# A nanobody against a bacterial histidine kinase

The surface covered by this nanobody belongs to a bacterial multi-sensor signal transduction histidine kinase. It comprises a helix bearing exposed nonpolar side chains, an adjoining glycine-rich turn and strand, and flanking helices with several charged residues. All structures and outcomes described here came from computation, not from experiment.

Target sequence: MVVDDDRDCLQVVVASLRDYEVLPLSEGTGLAARAQEFAPDVLILDVQLKETDGFTLCRDLKGRRATSSIPVIFLSGLTASEDFLAAFGAGGAVYLTKPLDPDDLRRIIDDLLRKAPSDGSEPA

Starting nanobody: QVKLEESGGGLVQAGGSLRLSCAASERLDDLLAVAWFRQAPGAEREFVAVIQWLVDKTYYADSVKGRFTISRDNAKVTVYLQMNNLKREDTAVYFCAVRDDPGGSPSEFGLDYWGQGTQVTVSS

Co-folded model of the target and the binder:
């Protein structure tokens, strides 16, 4: 599952992950309900969204039993060390800077899927 | 259970160099990041540098940019902090810390394990 209000970034992610089941979202509204329904193995979350930030969304997911164990990859245009620490402080697993490298994204997802619980082995 | 051991600290003249090492007592199968922090007497713990394990991306505090380099040994889970052009204000206990949980919960720094620290003293 991927959340980014940048249409070009969503298209890059979807194209990069053709062998995976991907649910692209252009906004973070109702993310916890969508994540519970889709049951993603990995969540990719843009930090900078128009109505909120990805750190706030991630903390909300981590506070809910149904979604608290989902590994979160943050995507960001922010490069300061304080933003990296905020990402891990929110419970994120990986912090990536834009522009996105598709090969890095696939490798990271595969590594996270290997670490995930056994019933989460289906492609995301 | 995981113990982190810092080494390489000591006394050095201003303008000199030191190389710190951080090694884990056990294999870290879910390793996501290794960070260095420091704490001078009477001060709060301060971020120094971090390396993300899966993407090999690094971030530095502004006070150490251009002088300190974090690196890793891919064959061993060992992380180094090369400290060049040391100044008196770099005098502190240096701690390494790791993030080793992809489904992690929110926390102050998002780091799961901390070392006991190694003293670095820069003399004039």
């Amino acid at each position: 599952m991927v959340v980014d209000d940048d249409r070009d970034c969503l298209q890059v992610v979807v194209a990069s992950l053709r062998d995976y089941e991907v649910l692209p979202l252009s906004e973070g509204t109702g993310l916890a309900a969508r994540a519970q329904e889709f049951a993603p193995d990995v969540l990719i979350l843009d930090v900078q969204l128009k109505e909120t930030d990805g750190f706030t969304l991630c903390r909300d997911l981590k506070g809910r039993r149904a979604t608290s164990s989902i590994p979160v990859i943050f995507l960001s245009g922010l490069t300061a060390s304080e933003d990296f620490l905020a990402a891990f402080g929110a419970g994120g697993a990986v912090y990536l800077t834009k522009p996105l490298d598709p090969d890095d994204l696939r490798r990271i997802i595969d590594d996270l899927l290997r670490k995930a619980p056994s019933d989460g082995s289906e492609p995301a | 259970q995981v113990k982190l051991e810092e080494s390489g600290g000591g006394l050095v003249q201003a303008g000199g160099s030191l190389r710190l090492s951080c090694a884990a007592s056990e294999r870290l199968d879910d390793l996501l990041a290794v960070a260095w922090f420091r704490q001078a007497p009477g001060a709060e713990r301060e971020f120094v540098a971090v390396i993300q394990w899966l993407v090999d991306k690094t971030y530095y505090a502004d006070s150490v940019k251009g002088r300190f380099t974090i690196s890793r040994d891919n064959a061993k889970v060992t992380v180094y902090l090369q400290m060049n052009n040391l100044k008196r204000e770099d005098t502190a206990v240096y701690f390494c810390a790791v993030r080793d949980d992809p489904g992690g919960s929110p926390s102050e720094f998002g780091l799961d394990y901390w070392g006991q620290g190694t003293q670095v003293t820069v003399s004039s």

Residues are numbered sequentially along each chain, without an antibody numbering scheme. Each step mutated the working design, the best found up to that point.

## Step 1: L32T and S105L

In the binder's CDR1, L32 rested against target A93, while S105 in CDR3 grazed target G91. Carrying L32T and S105L, the binder was predicted to bind less readily, and both mutations were dropped.

L105 reached target K62, but T32 found no stable partner, and binder P102 lost target K115. The shorter, more polar threonine may have covered the nonpolar A93 poorly.

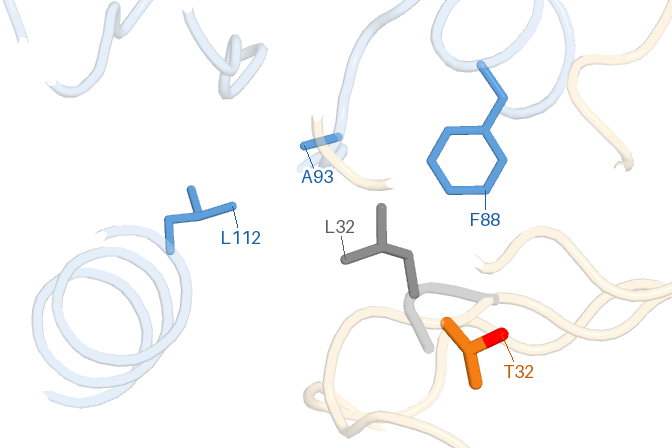
L32T beside target F88, A93 and L112, with the old side chain gray, the new one orange and target residues blue. Dashes in these pictures mark polar contacts in a single prediction; the text counts only contacts that most of the models share.

## Step 2: P106G and L111F

Binder P106 lay against target R59, K62 and A90, whereas L111, also in CDR3, had no steady contact. Evaluated with P106G and L111F, the nanobody was predicted to bind about as tightly as the working design, which was retained.

G106 lost the proline's contacts, and the backbone hydrogen bond from binder S107 to target G89 disappeared. F111 only brushed target L85 and F88. Either the lost contacts mattered little or the phenylalanine compensated.

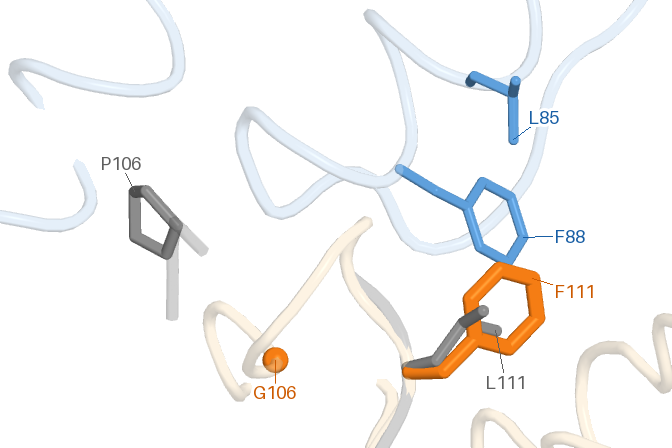
P106G and L111F near target L85 and F88, with the old binder laid onto the new pose.

## Step 3: V55I, G104F and G110E

Binder V55 in CDR2 packed against target L96 and I108. In CDR3, G104 skimmed target K62 and G91, and G110 skimmed target F88 and G89. Together, V55I, G104F and G110E hindered predicted binding and were discarded.

I55 exchanged L96 for target D104, F104 gained nothing, and E110 made no steady contact. Binder K57 formed a salt bridge with target D104, but binder A33 and Q52 lost target F88 and F84, respectively. The added bulk may have unsettled the fit over these aromatic rings.

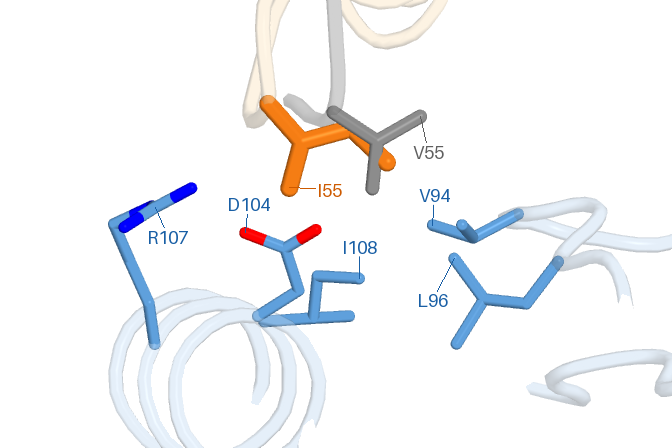
V55I among target L96, D104, R107 and I108.

## Step 4: V55D and R99S

Binder V55 touched target L96 and I108, while R99 in CDR3 lay on target F88 and hydrogen-bonded to the backbone of F88, G91 and G92. Once V55D and R99S were introduced, the modelled interaction remained about as strong, and the working design stood.

D55 made only glancing contacts, and S99 kept F88 without the hydrogen bonds. Binder Q52 and Y59 gained target V94 and T79, respectively, perhaps offsetting the losses. The arginine's hydrogen bonds were apparently dispensable in this combination.

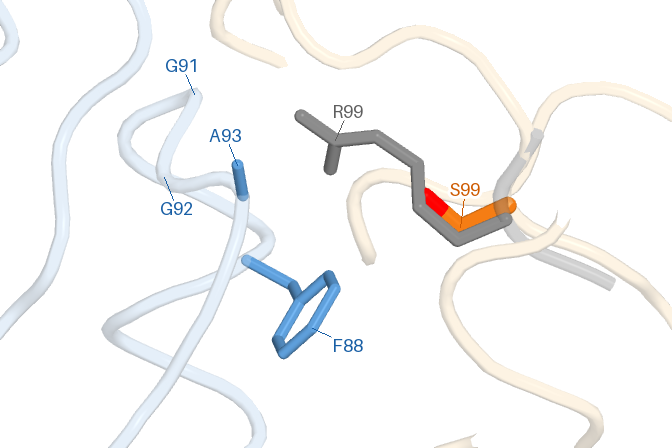
R99S beside target F88, G91, G92 and A93.

## Step 5: L31G, L32F and A33S

Of these CDR1 neighbours, L31 had no stable contact, L32 met target A93, and A33 met target F88. With L31G, L32F and A33S, the modelled complex seemed far more loosely bound, and the set was rejected.

S33 still touched F88, but F32 left A93 and merely grazed target K115. Binder P102 also lost target P71. A flexible glycine beside a bulky ring may have disturbed the loop, though no single mutation could be blamed.

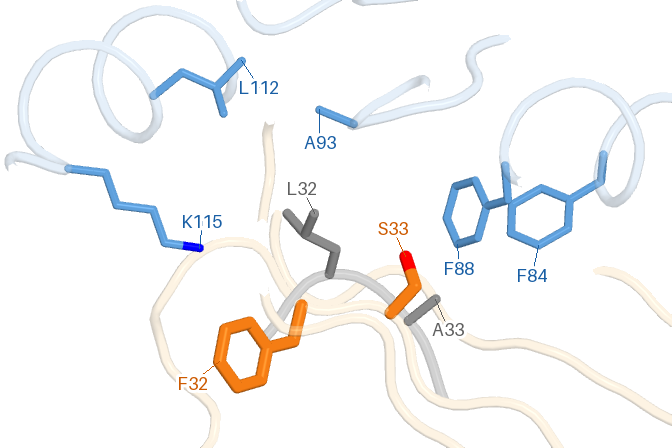
A33S and L32F near target F84, F88, A93 and K115.

## Step 6: V55P, S105K and L111F

Binder V55 sat on target L96 and I108, S105 lightly touched target G91, and L111 lacked a steady partner. Bearing V55P, S105K and L111F, the binder was predicted to bind more readily and became the working design.

P55 preserved the valine's contacts, K105 still only grazed G91, and F111 now packed on target F88. Binder L31 gained a backbone hydrogen bond to target K115, while binder L54 lost target I108 and traded its hydrogen bond with target R107 for packing. Proline may have stiffened CDR2 while keeping a compact nonpolar contact. L111F had brought no net gain in step 2, so its share was uncertain.

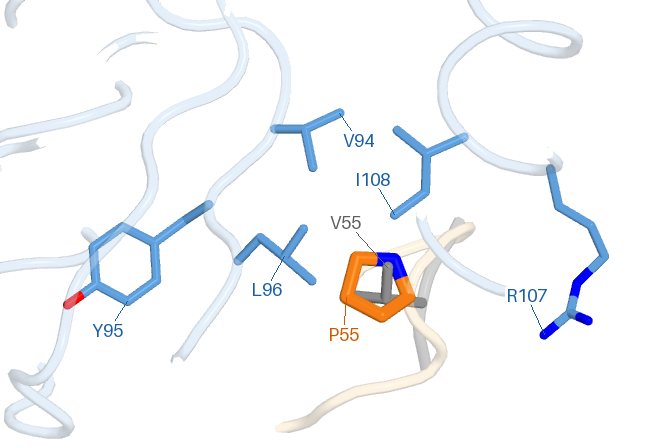
V55P beside target Y95, L96, R107 and I108.

## Step 7: Q52Y and L54Y

In CDR2, Q52 packed on target F84 and Y95 and hydrogen-bonded to the Y95 backbone, while L54 lay against target R107 and D111. The Q52Y and L54Y variant was predicted to be a much looser binder than the working design and was set aside.

Y52 kept the hydrogen bond but packed on target V94 instead, and Y54 retained only D111. Binder V50 lost target F84, and P55 lost target L96. Two large rings probably prevented CDR2 from seating closely.

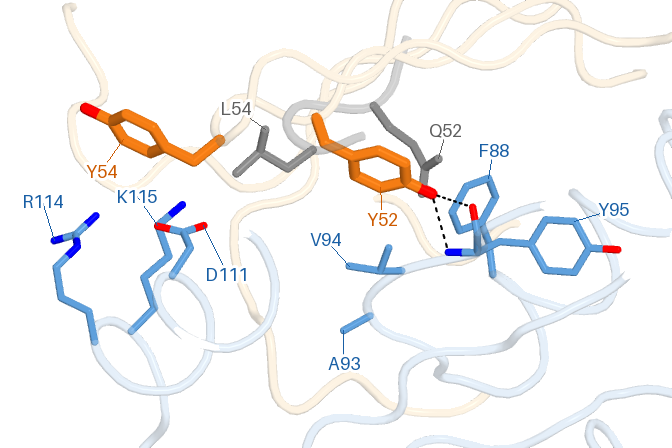
Q52Y and L54Y near target V94, Y95, D111 and K115.

## Step 8: L32P and K105R

Binder L32 contacted target A93, and K105 brushed target G91. For this binder, L32P with K105R hindered predicted binding, so neither was kept.

R105 remained peripheral, and P32 had no steady contact. The backbone hydrogen bond from binder L31 to target K115 also vanished. Like threonine and phenylalanine, proline failed to reach A93, suggesting that leucine's length and shape suited this site.

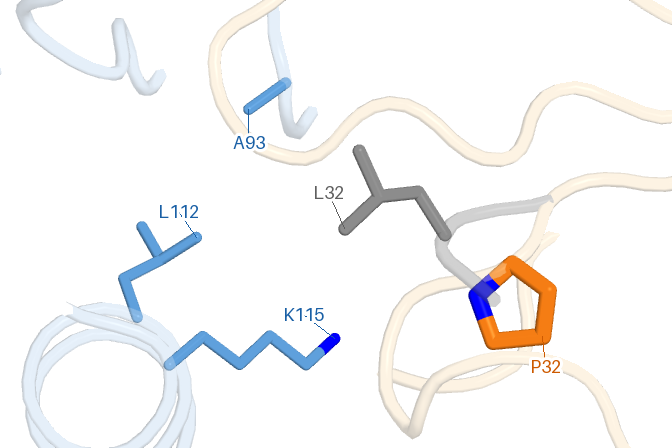
L32P near target A93, L112 and K115.

## Step 9: Y59Q and R99I

Binder Y59 in CDR2 packed against target F84 and Y95, and R99 covered target F88 while hydrogen-bonding to the backbone there and in the following turn. After Y59Q and R99I were introduced, the computed interaction weakened, and the pair was abandoned.

Q59 kept F84 and hydrogen-bonded to the backbone of target T79, but both it and binder Q52 lost their packing on Y95. I99 retained only its F88 packing. Since R99S had been tolerated, reduced coverage of Y95 was a plausible cause, as was isoleucine's branched shape.

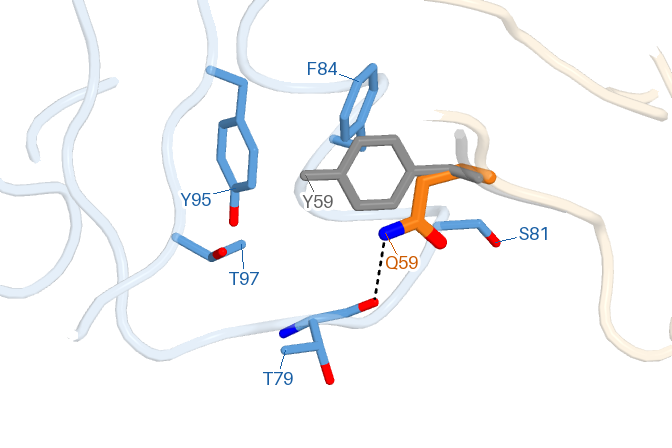
Y59Q beside target T79, F84 and Y95.

## Step 10: P102F and G104E

In CDR3, P102 nestled against target P71, K115 and A116, and G104 made a backbone hydrogen bond to target K62. With P102F and G104E, the predicted complex seemed more loosely bound, and the working design was unchanged.

F102 kept the proline's partners and added target L112 and a backbone bond to K62, while E104 moved onto target S68. However, binder L31, P106 and F111 lost target K115, R59 and F88, respectively. Replacing proline and glycine may have reshaped the loop at a cost exceeding the local gains.

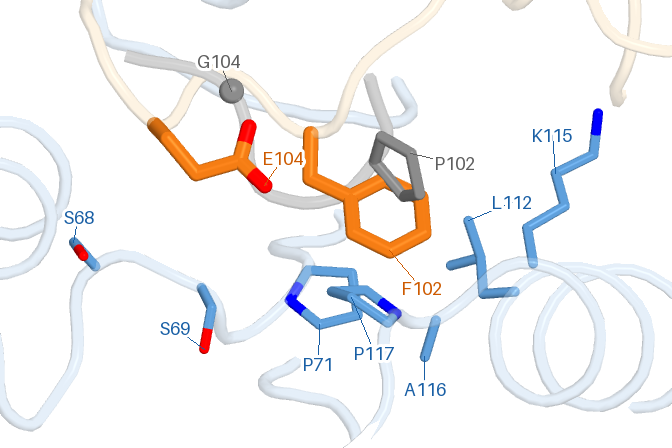
P102F and G104E among target S68, P71, L112, K115 and A116.

## Step 11: Y59F, R99G and G104L

Binder Y59 covered target F84 and Y95, R99 engaged target F88 and the adjoining turn, and G104 bonded through its backbone to target K62. Given Y59F, R99G and G104L, the binder was predicted to bind far less readily, and the mutations were discarded.

No reliable bound arrangement emerged, so contacts could not explain the result. Moving a glycine from position 104 to 99 might have altered the shape of CDR3.

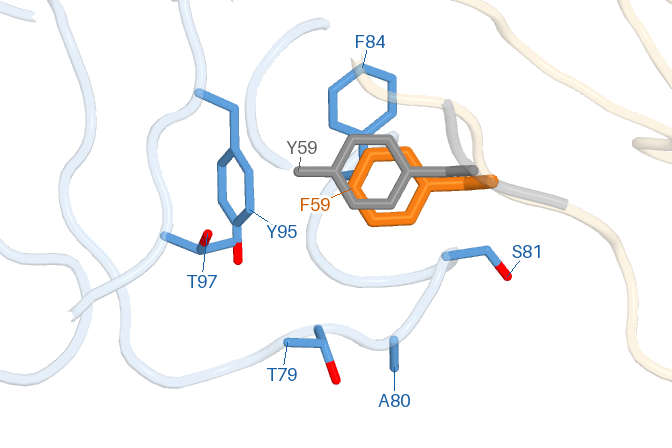
Y59F with target T79, S81, F84 and Y95.

## Step 12: D30S and P102E

Binder D30 in CDR1 formed a salt bridge with target R114, and P102 lay against target P71, K115 and A116. The variant with D30S and P102E was computed to be a looser binder than the working design and was not retained.

S30 only brushed K115, E102 had no stable contact, and binder L31 and G104 lost their backbone hydrogen bonds. Removing a charge pair and a ring that constrained CDR3 probably loosened this edge of the interface.

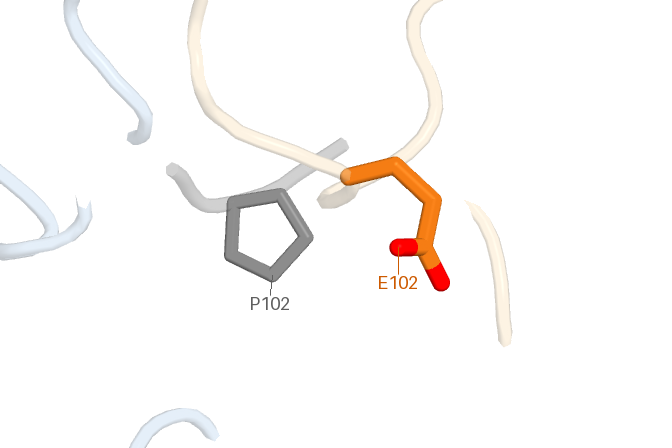
P102E with the old binder laid onto the new pose and no target residue close enough to be drawn.

## Step 13: A33Q, R99Y and G104F

Binder A33 and R99 both touched target F88, with R99 also bonding to the nearby target backbone, while G104 bonded to target K62. In combination, A33Q, R99Y and G104F severely hindered predicted binding and were rejected.

The model gave no trustworthy placement for this binder. Crowding around F88 was one possible cause, since two residues facing it had become bulkier.

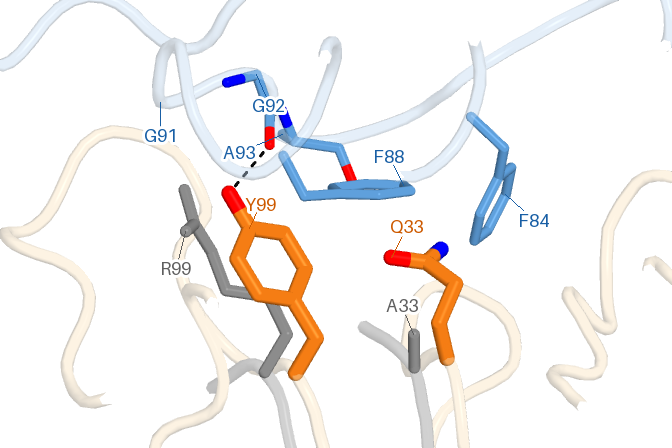
R99Y and A33Q with target F84, F88, G91 and G92.

## Step 14: Y59V, G103S and G110L

Binder Y59 rested on target F84 and Y95. G103 skimmed target K62, S68 and S69, and G110 skimmed target F88 and G89. Once Y59V, G103S and G110L were in place, the modelled interaction weakened, and none was carried forward.

S103 gained a backbone hydrogen bond to K62 and packed on S69, while L110 made only light contacts. V59 touched target S81 and F84 but missed Y95, and binder Y60 lost its backbone bond to S81. As with glutamine, the smaller residue seemed unable to span both target rings.

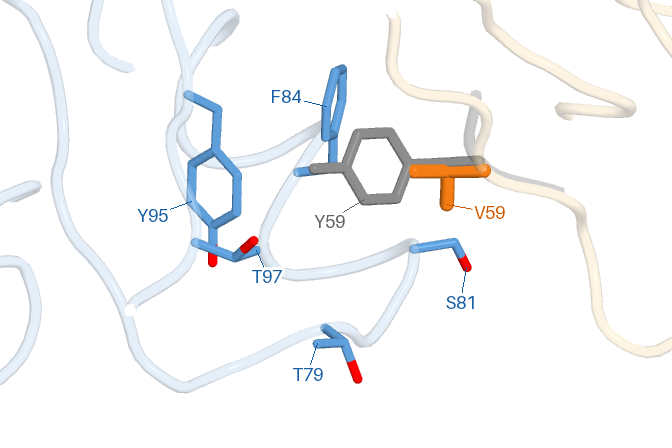
Y59V beside target S81, F84 and Y95.

## Step 15: L54F and P55A

Binder L54 packed on target R107 and D111, and P55 on target L96 and I108. With L54F and P55A, the computed complex seemed more loosely bound, so the earlier residues stayed.

F54 shifted from R107 toward target L112 and K115 while keeping D111, and A55 scarcely reached the proline's partners. As with tyrosine, a ring at 54 may have displaced the CDR2 tip, and alanine offered less nonpolar surface.

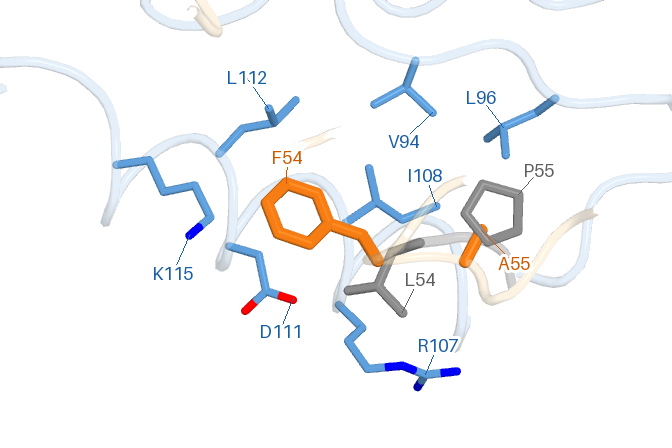
L54F and P55A among target L96, R107, I108, D111 and L112.

## Step 16: D29Y and W53I

Binder D29 in CDR1 made backbone hydrogen bonds to target R114 and K115, while W53 in CDR2 just touched target D111 and K115. Carrying D29Y and W53I, the binder was predicted to bind more readily, and it replaced the working design.

Y29 kept only the K115 bond, and I53 had no steady contact. Binder L54 regained target I108, and binder G103 took over the bond to target K62 from G104. Yet binder F111 lost target F88, and binder R27 approached the like-charged target R114. Removing the tryptophan may have let CDR2 settle, but the contacts did not clearly explain the gain.

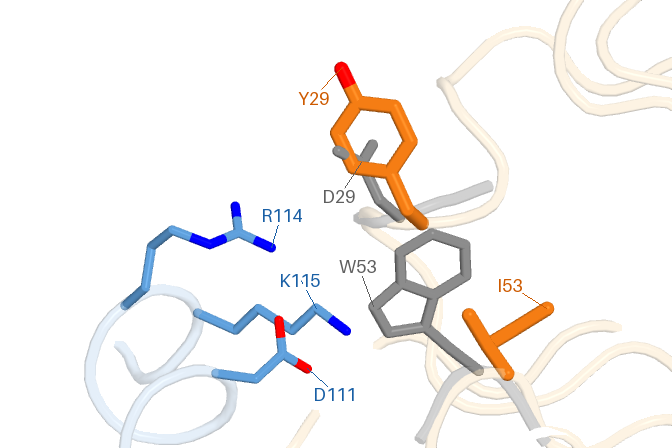
D29Y and W53I near target D111, R114 and K115.

## Step 17: R99F and F109H

Binder R99 lay on target F88 and hydrogen-bonded to the backbone of target G91 and G92, while F109 in CDR3 grazed target L85. The R99F and F109H variant was predicted to be a far looser binder than the working design and was discarded.

F99 packed on target F88, G92 and A93 without hydrogen bonds, H109 made only faint contacts, and binder F47 lost target S81. As with tyrosine, a rigid ring may have fitted poorly against a turn that presents polar backbone groups.

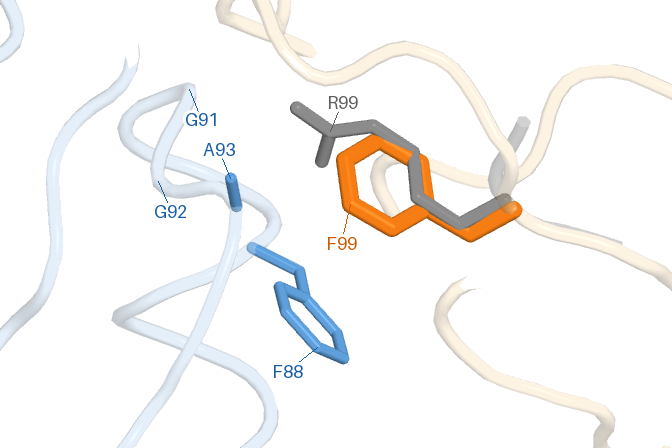
R99F against target F88, G91, G92 and A93.

## The resulting design

The best design came from step 16 and carried D29Y, W53I, V55P, S105K and L111F. Its predicted binding was far better than that of the starting nanobody, with moderate confidence in the modelled interface.

Final sequence: QVKLEESGGGLVQAGGSLRLSCAASERLYDLLAVAWFRQAPGAEREFVAVIQILPDKTYYADSVKGRFTISRDNAKVTVYLQMNNLKREDTAVYFCAVRDDPGGKPSEFGFDYWGQGTQVTVSS

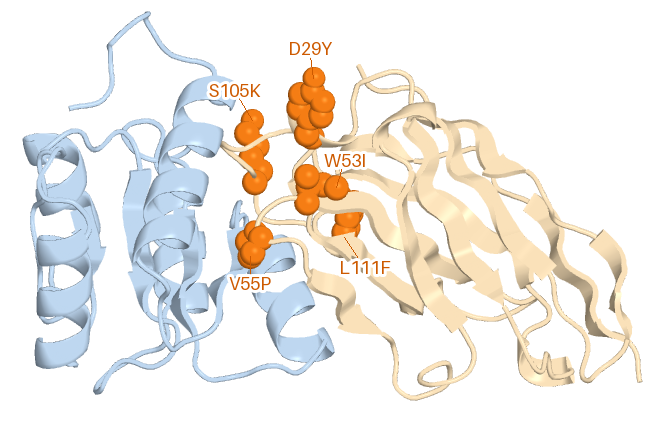
The whole final complex, with the target pale blue, the binder pale orange and side chains that differ from the start as orange spheres.

## What this target wants from a binder

The predictions favored close coverage of target F84, F88 and Y95. On the binder, this meant small A33, nonpolar V50, a slender hydrogen-bonding Q52 and an aromatic Y59 spanning F84 and Y95, with framework F47 on target S81 and L85. Leucine suited binder position 32, against target A93. Leucine at 54 and compact proline at 55 covered target L96, R107 and I108.

Around this core, the favored design paired acidic D30 with target R114, set P102 against target P71, and made backbone hydrogen bonds to target K62 and K115. Its R99 reached the backbone of the target's glycine turn, although serine was tolerated there alongside V55D.

The predictions disfavored variants with aromatic rings at binder positions 52, 54 or 99, or with replacements for L32, Y59, P102 or G104. Because mutations always came in groups, these preferences remain inferences. Overall, the models favored side chains that let all three loops sit closely together on the target over larger ones that gained contacts at their neighbours' expense.